The target is the putative Se/S carrier protein-like domain-containing protein from Clostridiaceae, possibly a single domain of it: MDKYIVITFESVNFAMQTESVLKGKELAHQIIPTPREITLSCGLSVKTAYENIDIIKELIEDKSIRTKKMYVFEGLGSNKTFKEM

The starting binder is an antibody Fv: VH: QVQLVESGGGVVRPGRSLRLSCAASGFTFSDYRMNWVRQAPGKGLEWVAYINPYTDLKYYRDSVKGRFTISRDDSKNTLYLQMNSLRTEDTAVYYCARTDAPIISSSRLANYMDVWGLGTTVTVSS VL: DIVMTQSPLSLSVTPGEPASISCRSSQSVVSSTGKNRLDWYLQKPGHSPQLLIYLASNRFSGVPDRFSGSGSGTEYTLKISRVEAEDVGVYYCMQNKYIPDTFGQGTKLEIK

Here is the predicted structure of the unmutated complex.
Amino acid sequence: MDKYIVITFESVNFAMQTESVLKGKELAHQIIPTPREITLSCGLSVKTAYENIDIIKELIEDKSIRTKKMYVFEGLGSNKTFKEM
Amino acid sequence: QVQLVESGGGVVRPGRSLRLSCAASGFTFSDYRMNWVRQAPGKGLEWVAYINPYTDLKYYRDSVKGRFTISRDDSKNTLYLQMNSLRTEDTAVYYCARTDAPIISSSRLANYMDVWGLGTTVTVSS
Amino acid sequence: DIVMTQSPLSLSVTPGEPASISCRSSQSVVSSTGKNRLDWYLQKPGHSPQLLIYLASNRFSGVPDRFSGSGSGTEYTLKISRVEAEDVGVYYCMQNKYIPDTFGQGTKLEIK
Repeated sequence: MDKYIVITFESVNFAMQTESVLKGKELAHQIIPTPREITLSCGLSVKTAYENIDIIKELIEDKSIRTKKMYVFEGLGSNKTFKEM
Repeated sequence: QVQLVESGGGVVRPGRSLRLSCAASGFTFSDYRMNWVRQAPGKGLEWVAYINPYTDLKYYRDSVKGRFTISRDDSKNTLYLQMNSLRTEDTAVYYCARTDAPIISSSRLANYMDVWGLGTTVTVSS
Repeated sequence: DIVMTQSPLSLSVTPGEPASISCRSSQSVVSSTGKNRLDWYLQKPGHSPQLLIYLASNRFSGVPDRFSGSGSGTEYTLKISRVEAEDVGVYYCMQNKYIPDTFGQGTKLEIK
């Protein structure tokens, strides 16, 4: 329920490309500022449901998108945790 | 009707440059991922470079990275390969090839090359 | 880089007889959604390559049903149930799970 993935990118262009691909495949997602838990630098990330993780990996494998790292976030509010994949 | 035609090959000395072109017709070029694949004389196929249709997402084999640049001009339906600092081991027939299915609207996650050009020959020799 | 190893490298076949070509990858080419990312191409003499089989076992449009592909993981096979004269050429397997995409060395099929 509150388990999701956050995908980081080396550039804004890669983040926007990923959004366009996810829209075309009708996969629910959000463009968000990169969470401060991950980095102090400004940047854009993509948030999507954890259930989409294998589809995201497939899109990387077929060269549809290019990502930097992926993180799994779990929990609510102050009990939120995360792990790099 | 779907067609890819390469041009720009020739005979050059090591260290020189060539620009290959691949003219596309019969499909919506701007929706498709594109590749360059080469074949040295008497040898097998070797993937060279890849480009995504709507951003600068590009991949190269390591032996050409920094020397070759793949690009596209969607208004001209043309794929390019700029080849700088050519070496004798770059001697090959160069094919352009289309990756199957439009990238955004495809329900199928595939990466096979369904349409190939006729090839253009690059010879790098002293 | 993923090494793709084909065997045999050369085949001489009497028309009407079957042919079998194997392809082994140096590591699994199964995708994150369970797809076998292995394709087969034929290059006829004097021509550019053409797709035969995609995702290990799917015949591409217009490919005769005497061609079939099978396998999973690291081991894949292309079979021709009855070889015809038009099947002469070099057969390549290719993996596209990992960058760079890599081809096998090719298997030359000839008619006896």

Binder residues are marked HC (heavy chain) or LC (light chain) and numbered sequentially along each chain; unmarked residues belong to the target. All structures and effects on binding here come from a model, and none has been measured.

The site is largely helical. An acidic stretch, D54, E58, E61 and D62, faces CDR-L1 and part of CDR-H3, which also reaches K25. CDR-H2 lies against F14, Q17, V21 and the loop from K63 to R66. The starting Fv serves as the current lead until a variant improves on it.

What does LC R37K do in CDR-L1? It is predicted to be neutral, and the current lead stands. Arginine forms a salt bridge with E58 and so does lysine, suggesting that either positive side chain suits this acidic neighbour.

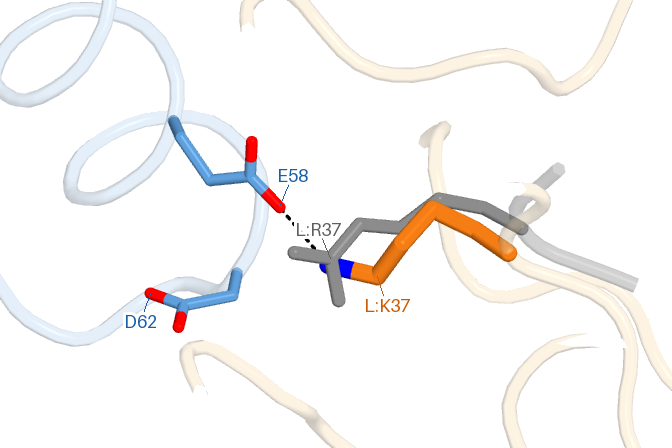
LC R37K is shown near E58 and D62, with the old side chain gray, the new one orange and target residues blue. The close-ups each come from a single predicted structure, whose polar contacts are dashed; some don't hold up in repeat predictions, and the text doesn't count them.

How does HC L57Q fare together with LC K35R? The variant is expected to be a weaker binder and is set aside. In CDR-H2, the leucine rests against F14, I65 and R66, whereas glutamine only grazes the target loop. HC Y50 also loses K63, and HC Y59 loses R66. In CDR-L1, LC R35 turns a marginal contact with E58 into a salt bridge. Since the substitutions come together, neither can be assigned the blame.

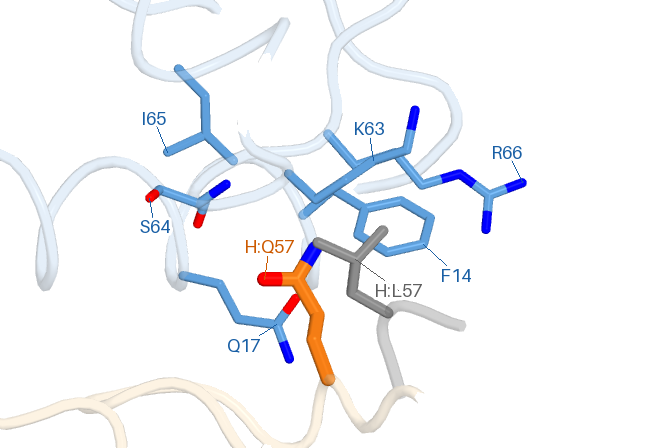
HC L57Q is shown with F14, Q17 and the loop from K63 to R66.

What happens with HC D56S/L57Q? The modelled interface improves, and this variant becomes the current lead. HC position 56 has no lasting target contact as aspartate or serine, while HC Q57 keeps only the leucine's packing against R66. The binder shifts its pose: HC Y50 moves its hydrogen bond from the backbone of K63 to that of D62, the backbone of HC A101 bonds to K25, and HC I103 settles against K25. Removing a negative charge may help against an acidic site, but the serine is not tested alone.

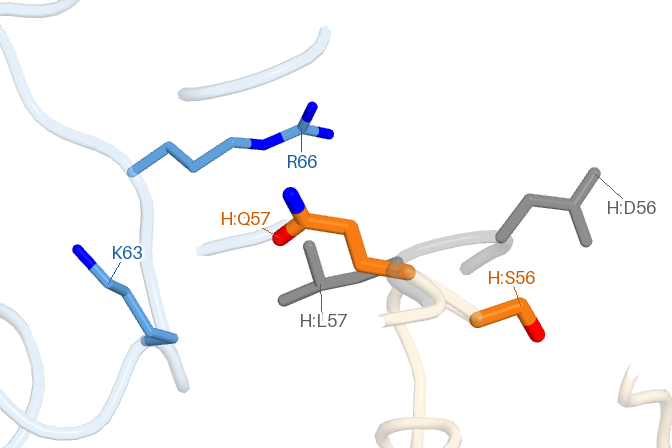
HC D56S/L57Q is shown near K63 and R66, with the old binder laid onto the new pose.

Does HC N52Q/L109V make a difference? Predicted binding stays about the same, so the pair is not kept. In CDR-H2, the longer glutamine retains the hydrogen bond to the K63 backbone and also reaches that of D62. In CDR-H3, valine touches I55 and E58, where leucine covers K25, E58 and L59. Hydrogen bonds from HC R33 to S64 and HC Y50 to D62 disappear, so gains and losses may cancel.

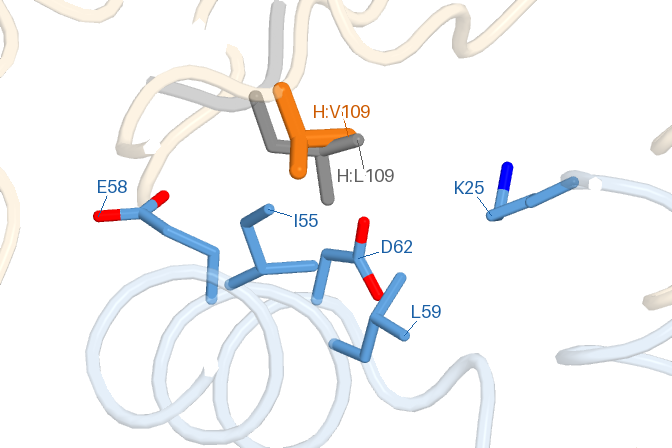
HC L109V is shown among K25, I55, E58, L59 and D62.

What follows from HC N111S in CDR-H3? This substitution is predicted to be deleterious and is dropped. Asparagine hydrogen-bonds to D62, but serine scarcely reaches it. Both can donate a hydrogen bond, so the likely problem is the shorter side chain.

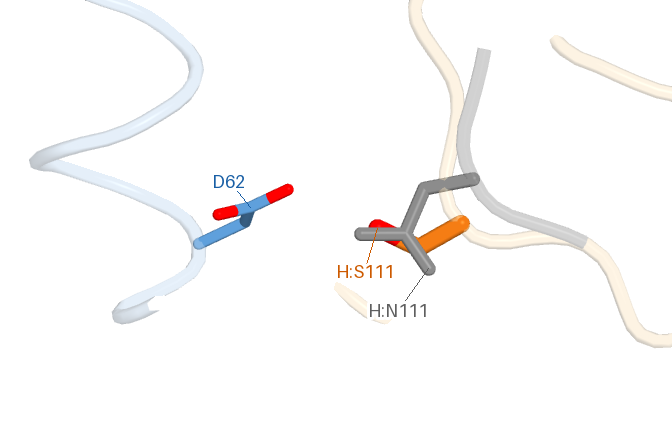
HC N111S is shown beside D62.

And HC A101I, in the same loop? It is predicted to be beneficial and joins the current lead. The contacts do not explain why: both residues bond to K25 through their backbone, and HC Y50 loses its hydrogen bond to D62. The branched side chain might steady the loop, though that is conjecture.

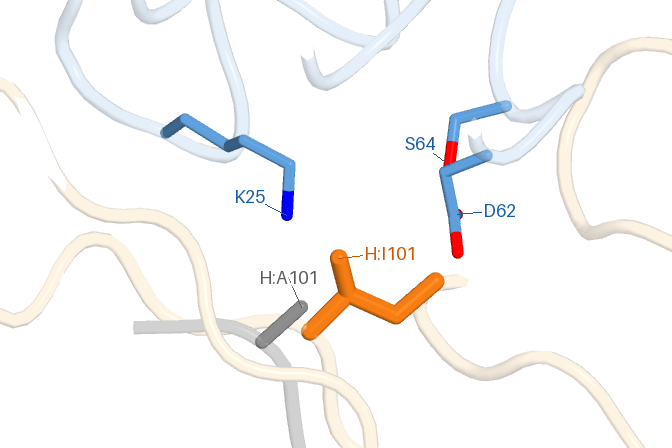
HC A101I is shown with K25, D62 and S64.

How does CDR-L1 respond to LC S32F? The variant is expected to be a far weaker binder and is discarded. Serine hydrogen-bonds to E61 through both its backbone and its hydroxyl. Phenylalanine lacks that hydroxyl and may be too bulky here, but the variant cannot be placed reliably on the target, so its contacts are unknown.

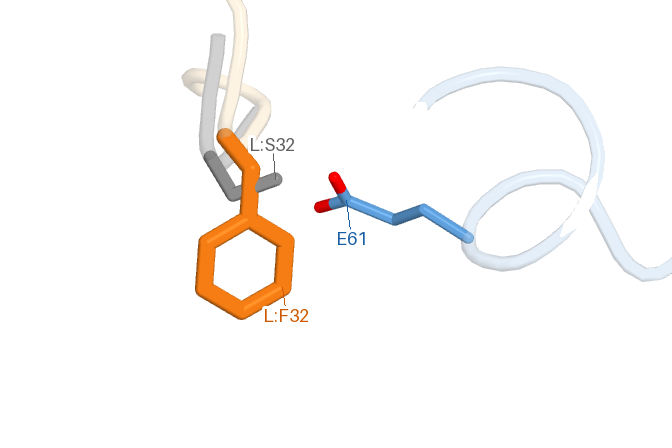
LC S32F is shown near E61, with the variant laid onto the earlier design's pose.

What comes of combining HC T55N with LC K35R? The modelled interface improves, and both substitutions enter the current lead. HC N55, in CDR-H2, lies against Q17 just as threonine does. Where LC K35 merely brushes E58, arginine bonds to its backbone and forms salt bridges with E58, E61 and D62, as its broad guanidinium group allows. HC R108 and HC L109 gain bonds to E58, while HC R33, LC S31 and LC S32 give up bonds to the acidic stretch. The arginine is a tempting explanation, but this pair does not isolate it, and it also appears in an earlier variant predicted to be weaker.

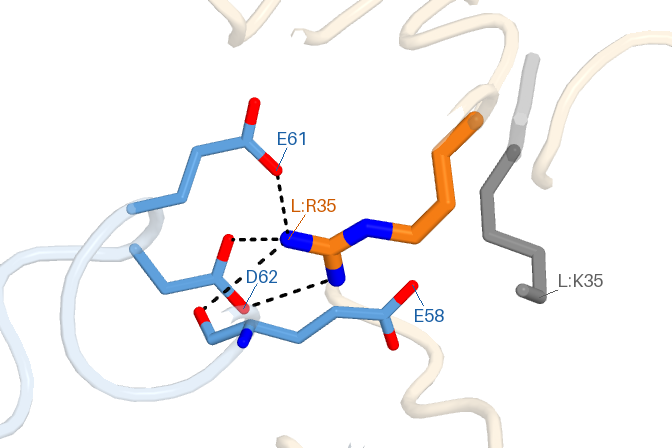
LC K35R is shown with E58, E61 and D62.

What is the effect of HC I103R/S107N in CDR-H3? The modelled interface deteriorates sharply, leaving the current lead in place. HC I103 nestles against K25, L27 and I55, and HC S107 against D54; neither replacement holds a steady contact. The bond from HC I101 to K25 goes too, as do those from HC R108 and HC L109 to E58, suggesting a disturbance along the loop.

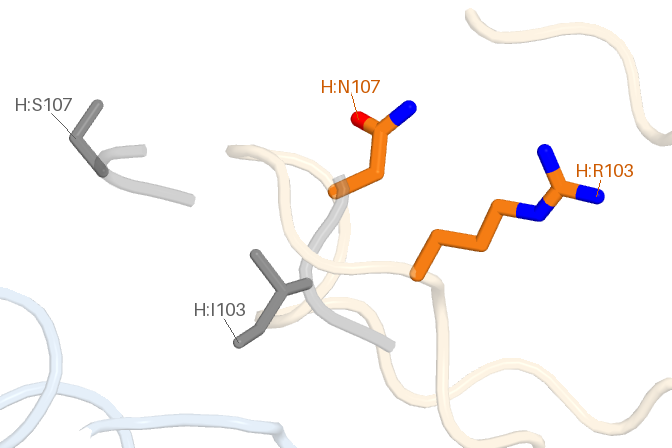
HC I103R/S107N is shown with the old binder laid onto the new pose and no target residue close enough to draw.

How about HC Y54F/I103R? This pair is predicted to be strongly deleterious and is not adopted. In CDR-H2, phenylalanine preserves the tyrosine's contacts with S20 and V21. HC R103 trades the isoleucine's packing for a salt bridge with E26, while neighbouring CDR-H3 residues lose contacts with K25, D54 and E58. That pattern points toward the arginine without clearing the phenylalanine.

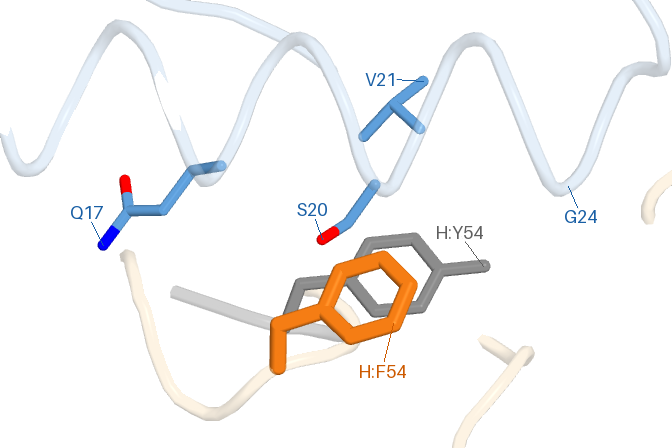
HC Y54F is shown with Q17, S20, V21 and G24.

What does LC R35N change? It is predicted to be neutral, and the current lead keeps arginine. Asparagine offers just a hydrogen bond to E58 in place of the salt bridges, and HC R108 loses its own bridge. However, HC R33, LC S31 and LC S32 recover their bonds to D62, E58 and E61, respectively. The acidic stretch seems to accept alternative polar networks, so a charge at LC position 35 appears dispensable.

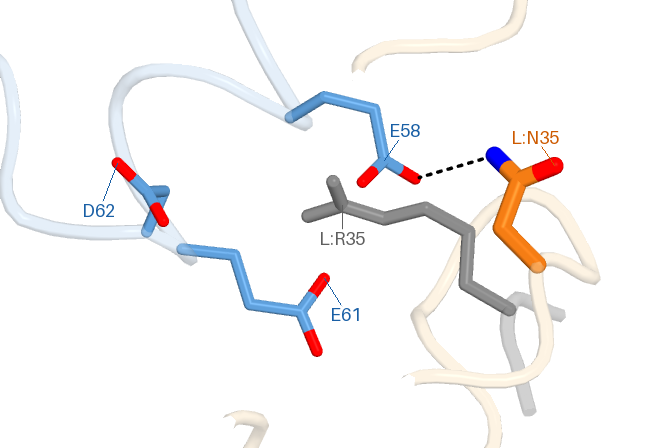
LC R35N is shown with E58, E61 and D62.

What does HC I103R do alone? The variant is expected to be a much weaker binder, so isoleucine stays. Arginine only skims G24, K25 and E26, giving up the packing against L27 and I55, and nearby CDR-H3 residues again lose contacts with K25, D54 and E58. This substitution is thus sufficient for a large predicted loss, probably because a long, charged side chain suits neither the nonpolar patch nor the positive K25.

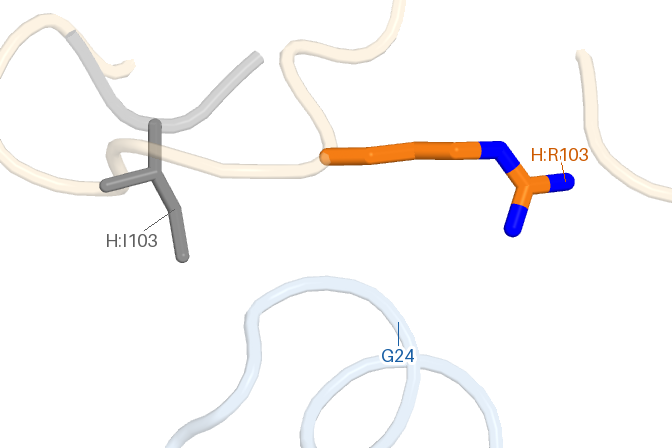
HC I103R is shown near G24, with the old binder laid onto the new pose.

Where does HC Y54F/S107T lead? The modelled interface deteriorates greatly, and the current lead is retained. Local contacts offer little explanation, since the ring still meets S20 and V21 and threonine still meets D54. Elsewhere, HC R108 loses its salt bridge with E58 and LC R35 its bond to the E58 backbone, although other polar bonds return. The missing hydroxyl, the added methyl group or both could be responsible.

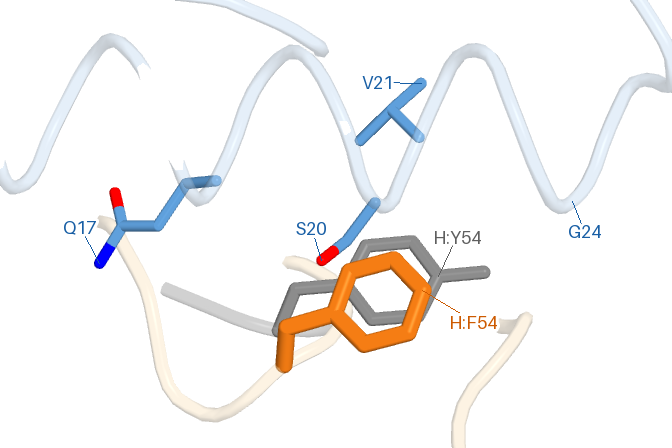
HC Y54F is shown beside Q17, S20, V21 and G24.

How does HC I103R/S107T compare? It is predicted to be highly deleterious and is rejected. The old contacts with K25, L27, I55 and D54 are lost, with neither new side chain staying on the target. HC I104 moves in against L27 and I55, but the loop still loses bonds to K25 and E58. The result resembles that of HC I103R alone, so it says little about threonine.

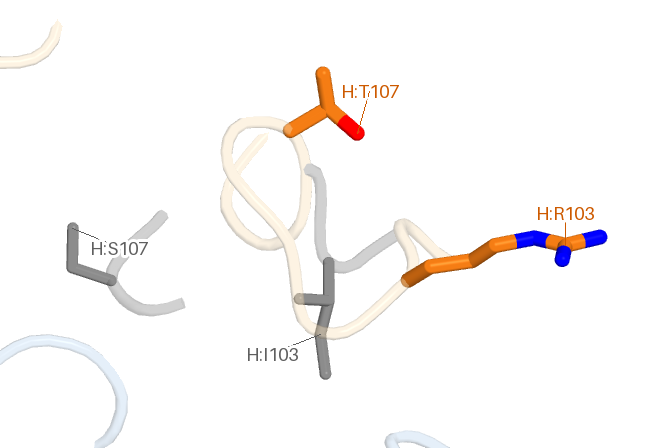
HC I103R/S107T is shown with the old binder laid onto the new pose and no target residue within drawing distance.

What results from HC Q57L/L109F? The variant is expected to be a far weaker binder and is not carried forward. The restored HC L57 lies against Q17 and R66, where glutamine makes only glancing contacts. HC F109 keeps I55, E58 and L59 but loses the leucine's packing against K25 and its backbone bond to E58. HC S107 and HC R108 lose contacts as well. The aromatic ring may unseat CDR-H3, though the effects of the pair cannot be separated.

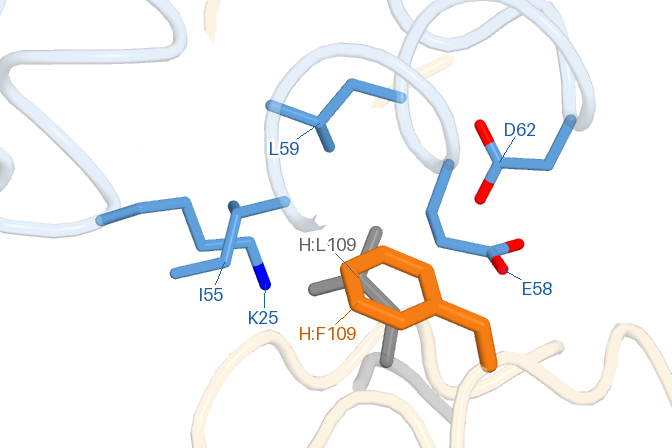
HC L109F is shown among K25, I55, E58, L59 and D62.

The best design overall carries HC T55N/D56S/L57Q/A101I and LC K35R. Its interface is modelled with confidence, and it is expected to be a much stronger binder than the starting Fv: VH: QVQLVESGGGVVRPGRSLRLSCAASGFTFSDYRMNWVRQAPGKGLEWVAYINPYNSQKYYRDSVKGRFTISRDDSKNTLYLQMNSLRTEDTAVYYCARTDIPIISSSRLANYMDVWGLGTTVTVSS VL: DIVMTQSPLSLSVTPGEPASISCRSSQSVVSSTGRNRLDWYLQKPGHSPQLLIYLASNRFSGVPDRFSGSGSGTEYTLKISRVEAEDVGVYYCMQNKYIPDTFGQGTKLEIK

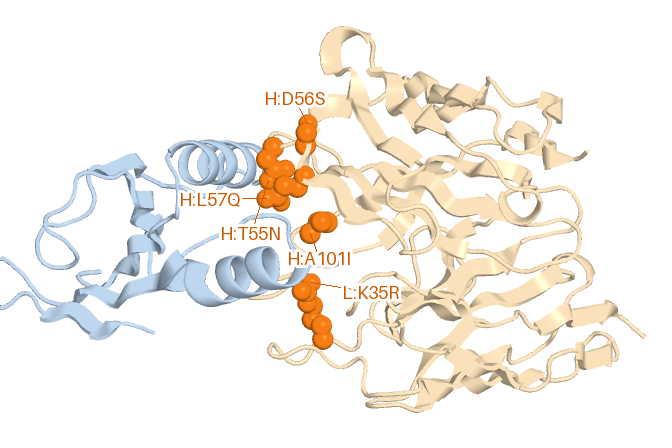
The final complex is shown with the target pale blue, the binder pale orange and the side chains that differ from the start as orange spheres.

For this target, the predictions favor aliphatic packing beside a polar network. In CDR-H3, HC I103 and HC L109 together cover K25, L27, I55 and L59, and isoleucine is preferred to alanine at HC position 101. The acidic E58, E61 and D62 call for hydrogen-bond donors and positive groups, supplied by HC R108, HC N111, LC S31, LC T33, LC R35 and LC R37. There is some latitude here: LC N35 and LC K37 each do about as well as arginine where tested. In CDR-H2, HC Y54 covers S20 and V21, and HC N55, HC S56 and HC Q57 are favored as a set.

The predictions argue most clearly against arginine at HC position 103, phenylalanine at LC position 32 and shortening HC N111 to serine. HC Y54F, HC S107N, HC S107T and HC L109F also warrant caution, although each is seen only alongside another substitution.